User: How can a small protein cover an exposed greasy patch while satisfying the arginines and lysines beside it? That is the problem at this site on a tetratricopeptide repeat protein from Thiobacillus sp.

The target is: MHDADIDSLPEEAMALLQRGMALYRADPAGAELLFGIARSQAPASLPLYRALVKFYNRECAFDAAYDMAALGMQEAARLGQLPDDWRDWTLDMLNGKAASFALLTLKAMAFIELRRGNTPASVAILERLKQLDPSDGIGSSVVASLAAGI

The starting 67-residue minibinder is: QKIEEIIKEFKEFAKSNEDYRKEIEELGGSKGFVEFLMEWFRNRYPGLSDEEIKKLILEIVLEFVDI

Folding the sequences together gives this model.
Amino acid sequence: MHDADIDSLPEEAMALLQRGMALYRADPAGAELLFGIARSQAPASLPLYRALVKFYNRECAFDAAYDMAALGMQEAARLGQLPDDWRDWTLDMLNGKAASFALLTLKAMAFIELRRGNTPASVAILERLKQLDPSDGIGSSVVASLAAGI
Amino acid sequence: QKIEEIIKEFKEFAKSNEDYRKEIEELGGSKGFVEFLMEWFRNRYPGLSDEEIKKLILEIVLEFVDI
Repeated sequence: MHDADIDSLPEEAMALLQRGMALYRADPAGAELLFGIARSQAPASLPLYRALVKFYNRECAFDAAYDMAALGMQEAARLGQLPDDWRDWTLDMLNGKAASFALLTLKAMAFIELRRGNTPASVAILERLKQLDPSDGIGSSVVASLAAGI
Repeated sequence: QKIEEIIKEFKEFAKSNEDYRKEIEELGGSKGFVEFLMEWFRNRYPGLSDEEIKKLILEIVLEFVDI
């Protein structure tokens, strides 16, 4: 496997993201174009996907947040040699940076599902995360507490 | 509107109160995390419904916990 840096966000792509984020409320179509260019320049950059997921979540653009999380998850699974479906993951598969990113993204998906009213989907993800992250290293228990109390 | 104003005020309060911010971060992941926040906001904002407080909690989590 080539040594592509999955943990890097190139400076040019970051600048495009920052410009798009600043533009988003005034010109959402222009912002989405800039985000698309950033993704095309760094399609294997897992931090790029996470930055967009966080941004969309803060903007309450939950469908966009979920779609971006799904794309980032697909890329993380490819780089980490994980099954496409997170329901098929096992603890012994989850090694390295791509797996850590996949778990963080799955946590974000559980939160997004909770915010958009899909509580059963959120709980299903969270129950799997208890098995996949038993030490709670990525902090899934915060989202689990929200799902249980909300 | 009302919830958005409370979130703004809470964000500014939390920025000036490092100990409180650390308390929220340390309770993140605990079984009682949401129960603690529900009780705290019920006491501080008695005019809010539980549903309004739940929305407040979800917004606050984005500011203090890395989701």

Expert: Nonpolar surfaces need a close fit, and charged groups need partners or water. All structures and outcomes here are computed, with no experiment behind them. Each variant is compared with the working design, the best so far.

User: Take G29K with K54L. Binder Gly29, in a loop, makes a backbone hydrogen bond with target Ser141, and binder Lys54, in helix 4, rests on target Ile150.

Expert: The pair is predicted to be damaging. No reliable bound arrangement emerges, so either lost glycine flexibility or the missing lysine could be responsible.

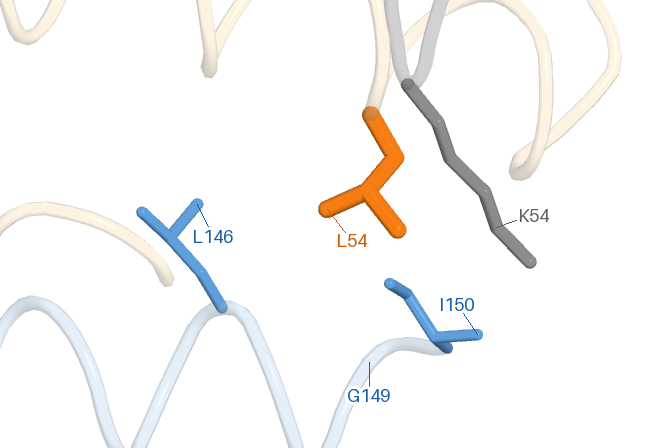
K54L is shown near target Leu146, Gly149 and Ile150, with the old side chain gray, the new orange and the target's residues blue. The close-ups each come from a single predicted structure, whose polar contacts are dashed; the text follows the consensus of the predictions, so the two can differ.

User: What about F33Q with V34N, in helix 3? Binder Phe33 touches target Val142, and binder Val34 meets target Ser145, Leu146 and Gly149.

Expert: A damaging effect is predicted, and the binder's placement becomes uncertain. Amides are costly to strip of water and probably suit this largely nonpolar surface poorly.

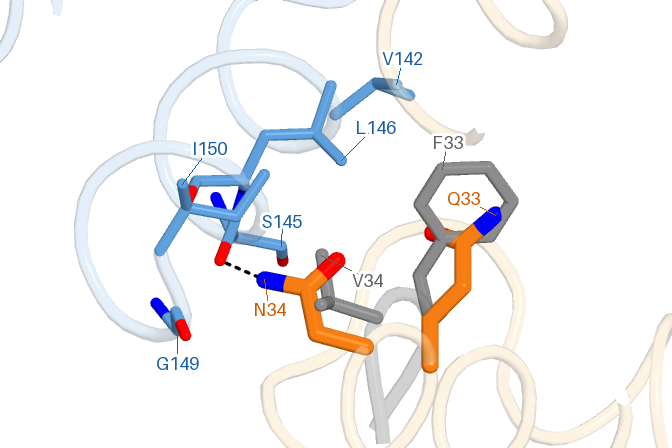
V34N and F33Q appear with target Val142, Ser145 and Leu146.

User: And F33Y with K54A, at the contacts with target Val142 and Ile150?

Expert: These are predicted to be damaging, with no dependable complex. The added hydroxyl or the shortened side chain might be the cause.

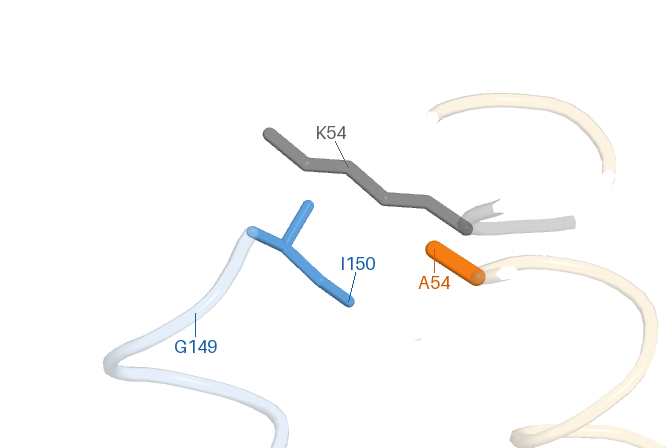
K54A is shown beside target Gly149 and Ile150.

User: Binder Val65, in the tail, leans on target Val142. What does V65S do?

Expert: It is predicted to be damaging, leaving the docking unclear. Small, polar serine presumably covers a valine less well.

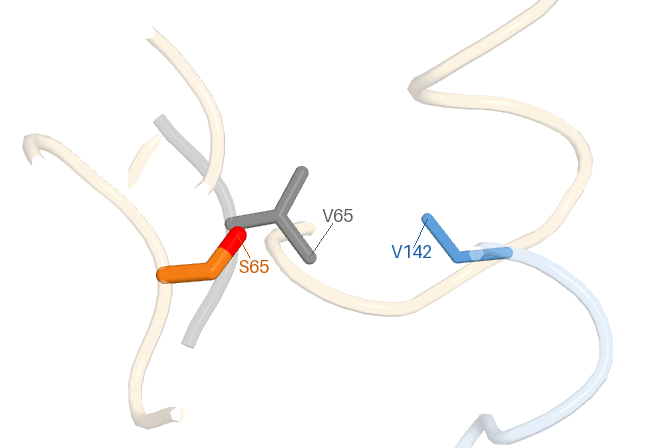
V65S appears with target Val142.

User: How about L58N? Binder Leu58, in helix 4, lies against target Leu146.

Expert: Asparagine is predicted to be damaging, and no convincing fit is found. Its branching resembles leucine's, which suggests that polarity is the trouble.

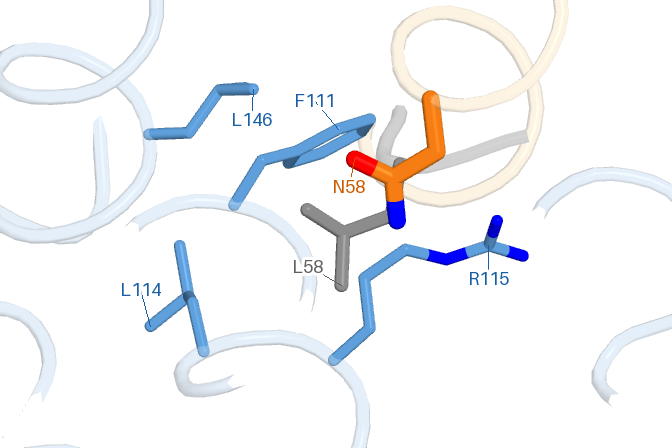
L58N is drawn among target Phe111, Leu114, Arg115 and Leu146.

User: Consider E59F with I67A. Binder Glu59 forms a salt bridge with target Arg115, while the binder's terminal Ile67 touches target Phe111 and has a backbone hydrogen bond with target Arg50.

Expert: Together they are predicted to be damaging, and the new contacts are uncertain. Losing either a charge pair or nonpolar bulk could explain it.

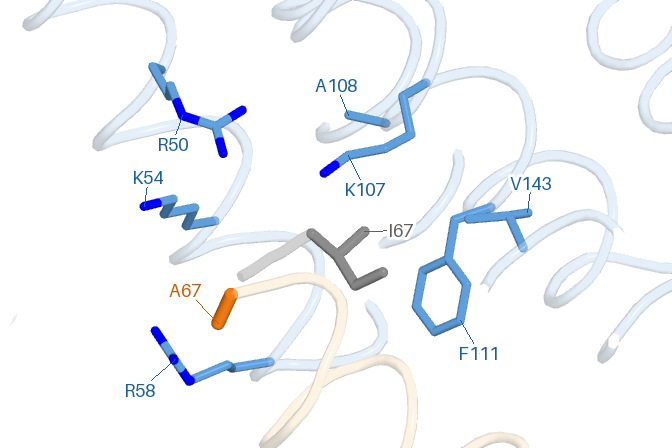
I67A, overlaid on the earlier design's pose, appears with target Arg50, Lys107 and Phe111.

User: Binder Ile57, in helix 4, only grazes target Leu146. What happens with I57A?

Expert: It is predicted to be tolerated, about level with the working design, which stays. Alanine still grazes that leucine. Binder Val34 and Val61 replace Val65 against target Val142, and binder Gly29 loses its hydrogen bond, so gains may offset losses.

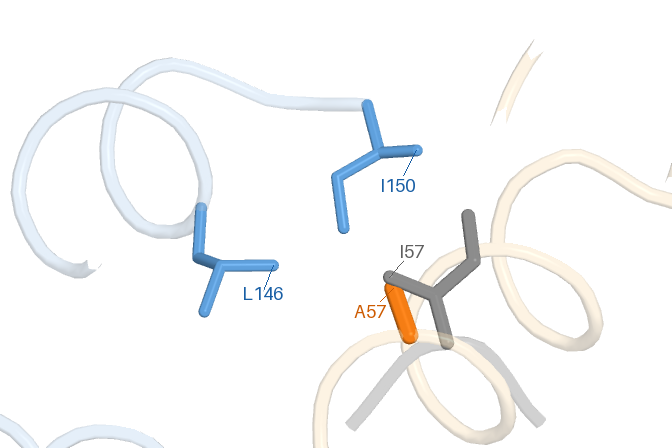
I57A is shown with target Leu146 and Ile150.

User: And V61I with D66S? Binder Val61, in helix 4, contacts target Phe111 and Leu146. Binder Asp66, in the tail, pairs with target Arg50 and Lys54 and has a backbone hydrogen bond with target Lys107.

Expert: This variant is predicted to be damaging and lacks a trustworthy placement. Serine cannot balance those positive charges, and isoleucine may crowd its neighbours.

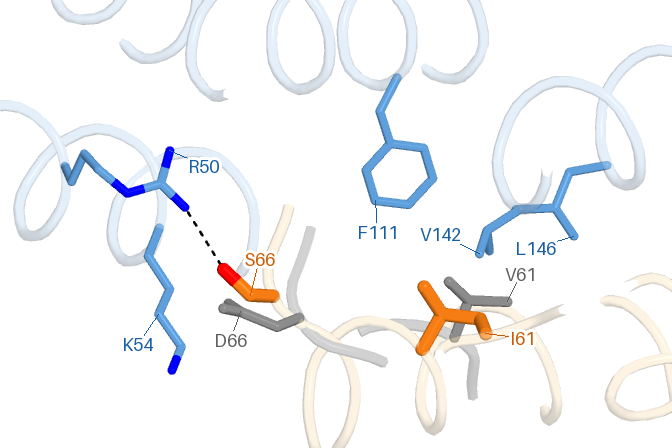
D66S and V61I appear with target Arg50, Lys54, Phe111 and Leu146.

User: What of K31Y with L58F? Binder Lys31, in helix 3, brushes target Ser145, and binder Leu58 meets target Leu146.

Expert: The pair is predicted to be tolerated, an even trade that is not carried forward. Tyrosine settles on target Ser145, and phenylalanine spans target Phe111, Leu114, Arg115 and Leu146. Binder Val61 shifts from target Leu146 to Val142, which binder Val65 leaves, perhaps cancelling the benefit.

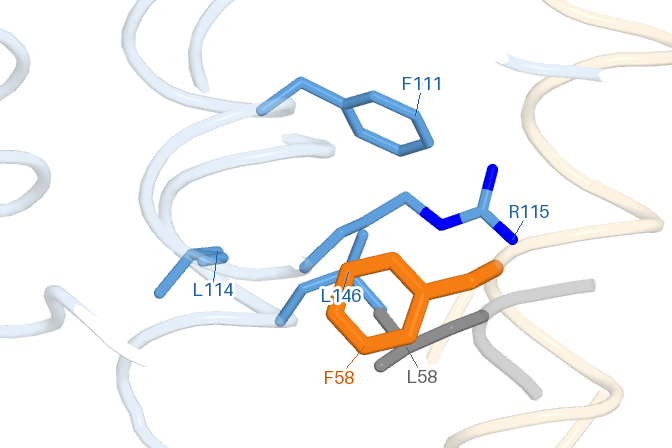
L58F is shown among target Phe111, Leu114, Arg115 and Leu146.

User: What does F33L do alone, replacing the ring that touches target Val142?

Expert: It is predicted to be strongly advantageous and gives the new working design. The leucine itself has no lasting target contact. Instead, binder Val34 reaches target Val142, binder Lys31 takes over from Gly29 in bonding to target Ser141, and binder Lys54 hydrogen-bonds to the backbone of target Ser145. The binder's Glu59 salt bridge and the contact of its Val61 with target Leu146 are lost. A smaller, still nonpolar residue may let the helices reseat.

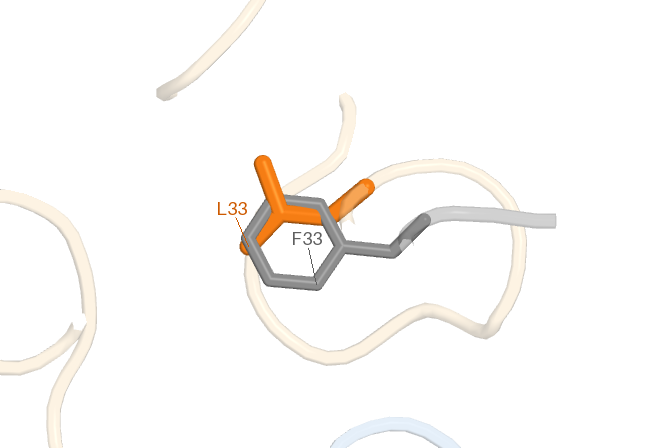
F33L is shown with the old binder laid onto the new pose.

User: Binder Lys54 now hydrogen-bonds to the backbone of target Ser145 and Ala148 and lies along target Leu146 and Ile150. How does K54E fare?

Expert: Reversing the charge is predicted to be severely damaging, with no credible complex. Lysine probably caps the carbonyls at the end of the target helix, which glutamate would repel.

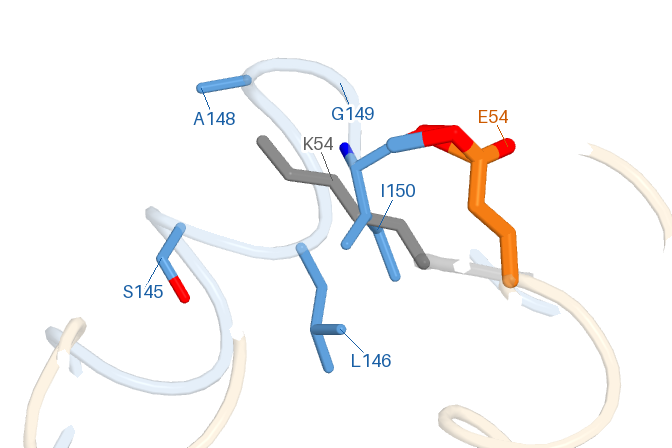
K54E appears with target Ser145, Leu146, Ala148 and Ile150.

User: Next is L62F with E63P, in helix 4. Binder Leu62 touches target Asn57 and Phe111, with a backbone hydrogen bond to target Arg58. Binder Glu63 has no consistent partner.

Expert: They are predicted to be highly damaging, and the fit is unresolved. Proline may break the helix, or the ring may be too bulky.

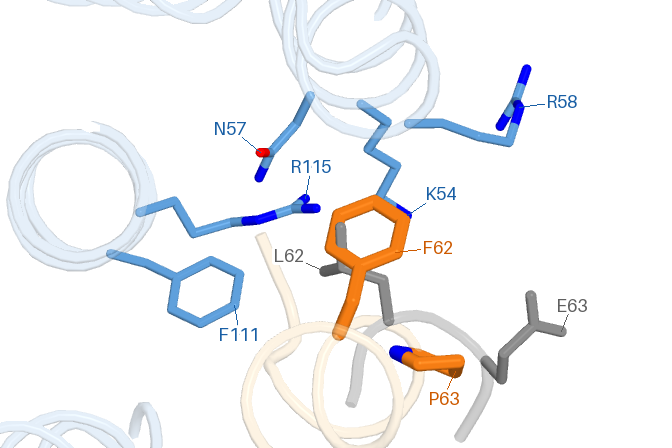
L62F and E63P are drawn with target Asn57, Arg58 and Phe111.

User: And I57Y with L58K? Binder Ile57 now rests on target Leu146. Binder Leu58 nestles among target Phe111, Leu114, Arg115 and Leu146, with a backbone hydrogen bond to that arginine.

Expert: A severely damaging result is predicted, without a settled arrangement. Burying lysine beside an arginine is a likely cost, though tyrosine may contribute.

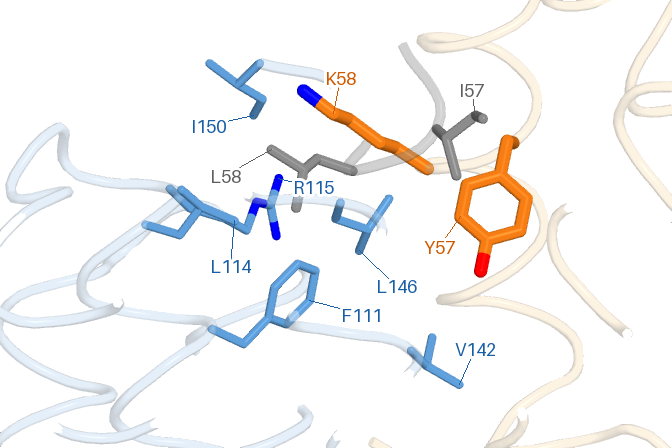
L58K and I57Y appear with target Phe111, Leu114, Arg115 and Leu146.

User: What about V34I with L62P? Binder Val34 covers target Val142, Ser145 and Leu146, and binder Leu62 meets target Asn57, Arg58 and Phe111.

Expert: The combination is predicted to be damaging. Isoleucine loses target Val142, proline keeps only target Phe111, and binder Lys31 loses its hydrogen bond. Poorer packing apparently outweighs two regained salt bridges.

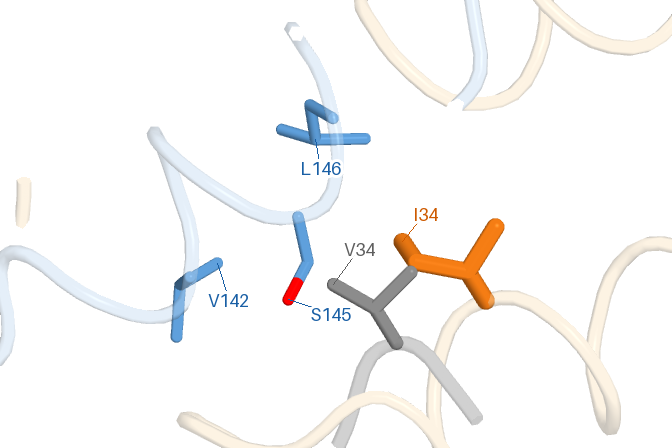
V34I is shown against target Val142, Ser145 and Leu146.

User: Suppose that leucine changes through L62V, alongside D66H. Binder Asp66 currently pairs with target Lys54.

Expert: That is predicted to be damaging. Valine touches target Arg58 and Phe111 but not Asn57, and histidine has only a backbone hydrogen bond with target Lys107. Shorter reach or the missing acid may matter, even though binder Glu59 regains its salt bridge.

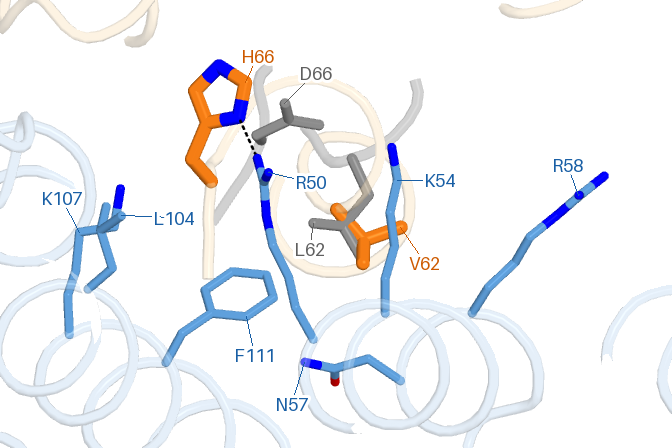
L62V and D66H appear with target Lys54, Arg58, Lys107 and Phe111.

User: How about L62M, at the same leucine, with I67V? Binder Ile67 touches target Phe111 and Val143 and has its backbone bond with target Arg50.

Expert: These are predicted to be advantageous, and both enter the working design. Methionine lies along target Lys54, Asn57 and Arg58, while valine keeps target Arg50 and Phe111. Binder Asp66 regains target Arg50, though binder Leu58 loses its backbone bond. Flexible methionine may suit those long side chains, but neither change is isolated.

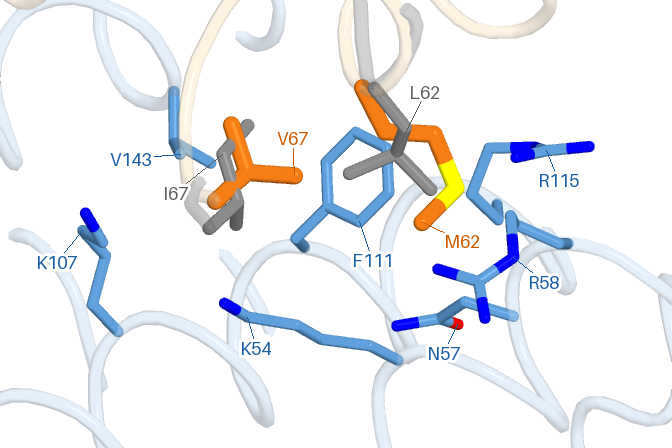
I67V and L62M are drawn with target Lys54, Asn57, Arg58 and Phe111.

User: And E59T with F64Y, in helix 4? Binder Glu59 now just skims target Arg115, and binder Phe64 has no persistent target contact.

Expert: An advantageous effect is predicted, so the working design takes both. Threonine still skims the arginine and tyrosine stays off the target, while binder Leu58 recovers its backbone bond with target Arg115. The changed residues' own contacts do not explain the gain.

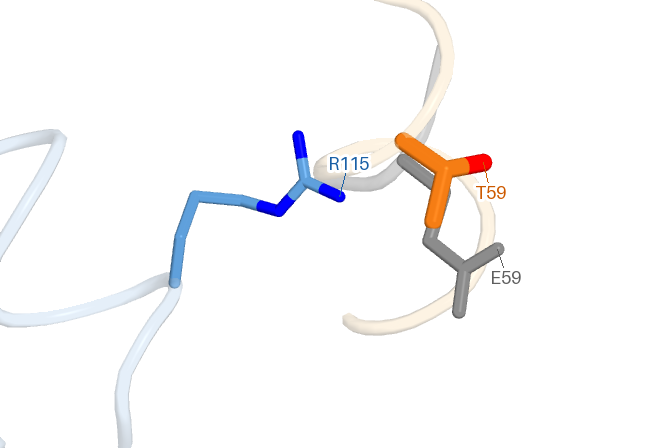
E59T is shown beside target Arg115.

User: What of K11M with L58I? Binder Lys11, in helix 1, has no regular target partner, and binder Leu58 sits among target Phe111, Leu114, Arg115 and Leu146.

Expert: This pair is predicted to be very damaging. Methionine stays off the target, isoleucine loses target Leu114 and the backbone bond, and binder Lys54 loses its hydrogen bonds and target Ile150. Despite new contacts elsewhere, branching nearer the backbone may shift the helix, although K11M could also contribute.

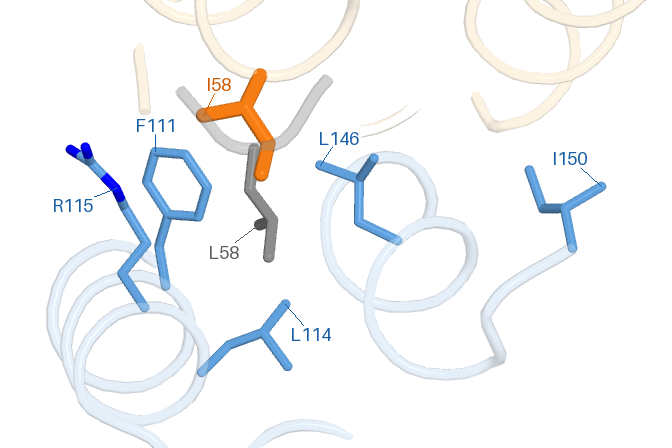
L58I appears among target Phe111, Leu114, Arg115 and Leu146.

User: And L58M, in that same pocket, with V61R? Binder Val61 contacts target Phe111 and Leu146.

Expert: They are predicted to be severely damaging, with no reliable docking. Arginine is probably too large and charged for that patch, and methionine's share is unknown.

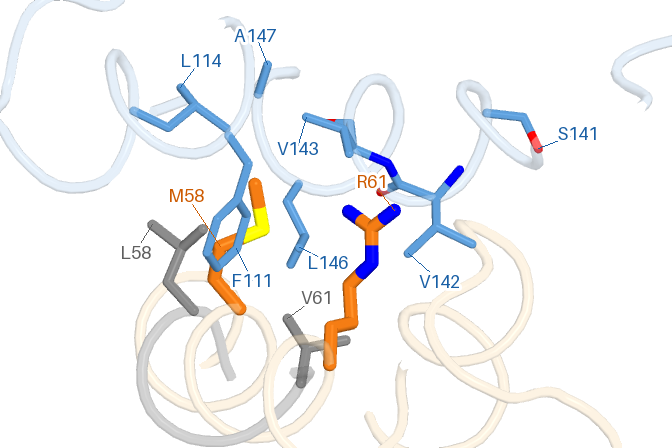
L58M and V61R, overlaid on the earlier design's pose, appear with target Phe111, Val142 and Leu146.

User: Which design comes out best overall?

Expert: The one carrying F33L, E59T, L62M, F64Y and I67V, whose interface is confidently modelled and predicted to be far better than the start's.

Its sequence is: QKIEEIIKEFKEFAKSNEDYRKEIEELGGSKGLVEFLMEWFRNRYPGLSDEEIKKLILTIVMEYVDV

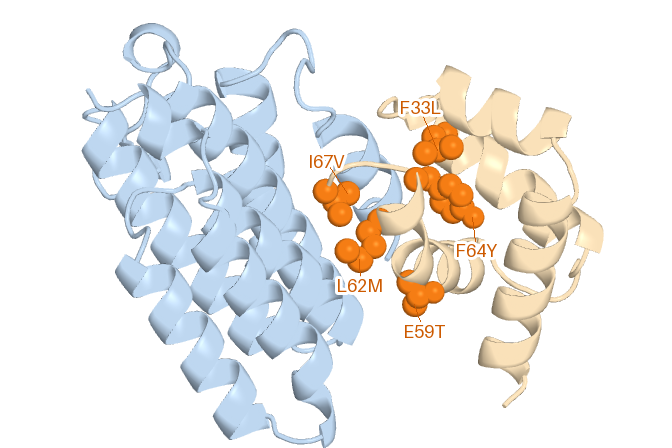
The whole final complex shows the target pale blue, the binder pale orange and side chains that differ from the start as orange spheres.

User: So what does this target want from a binder?

Expert: The predictions favor a nonpolar centre, with binder Val34, Leu58 and Val61 covering target Phe111, Leu114, Val142 and Leu146. Leucine suits position 58, and phenylalanine is tolerated there alongside K31Y. At the edges, they favor binder Lys54 bonding to the target's backbone and binder Asp66 facing target Arg50 and Lys54.

Elsewhere on the binder, they favor leucine over phenylalanine at 33 and valine over serine at 65. Met62 with Val67, and Thr59 with Tyr64, are supported only as pairs. They argue against an acid at binder position 54 and, mostly from paired changes, against polar or charged residues in the centre, isoleucine at 58 and proline in helix 4.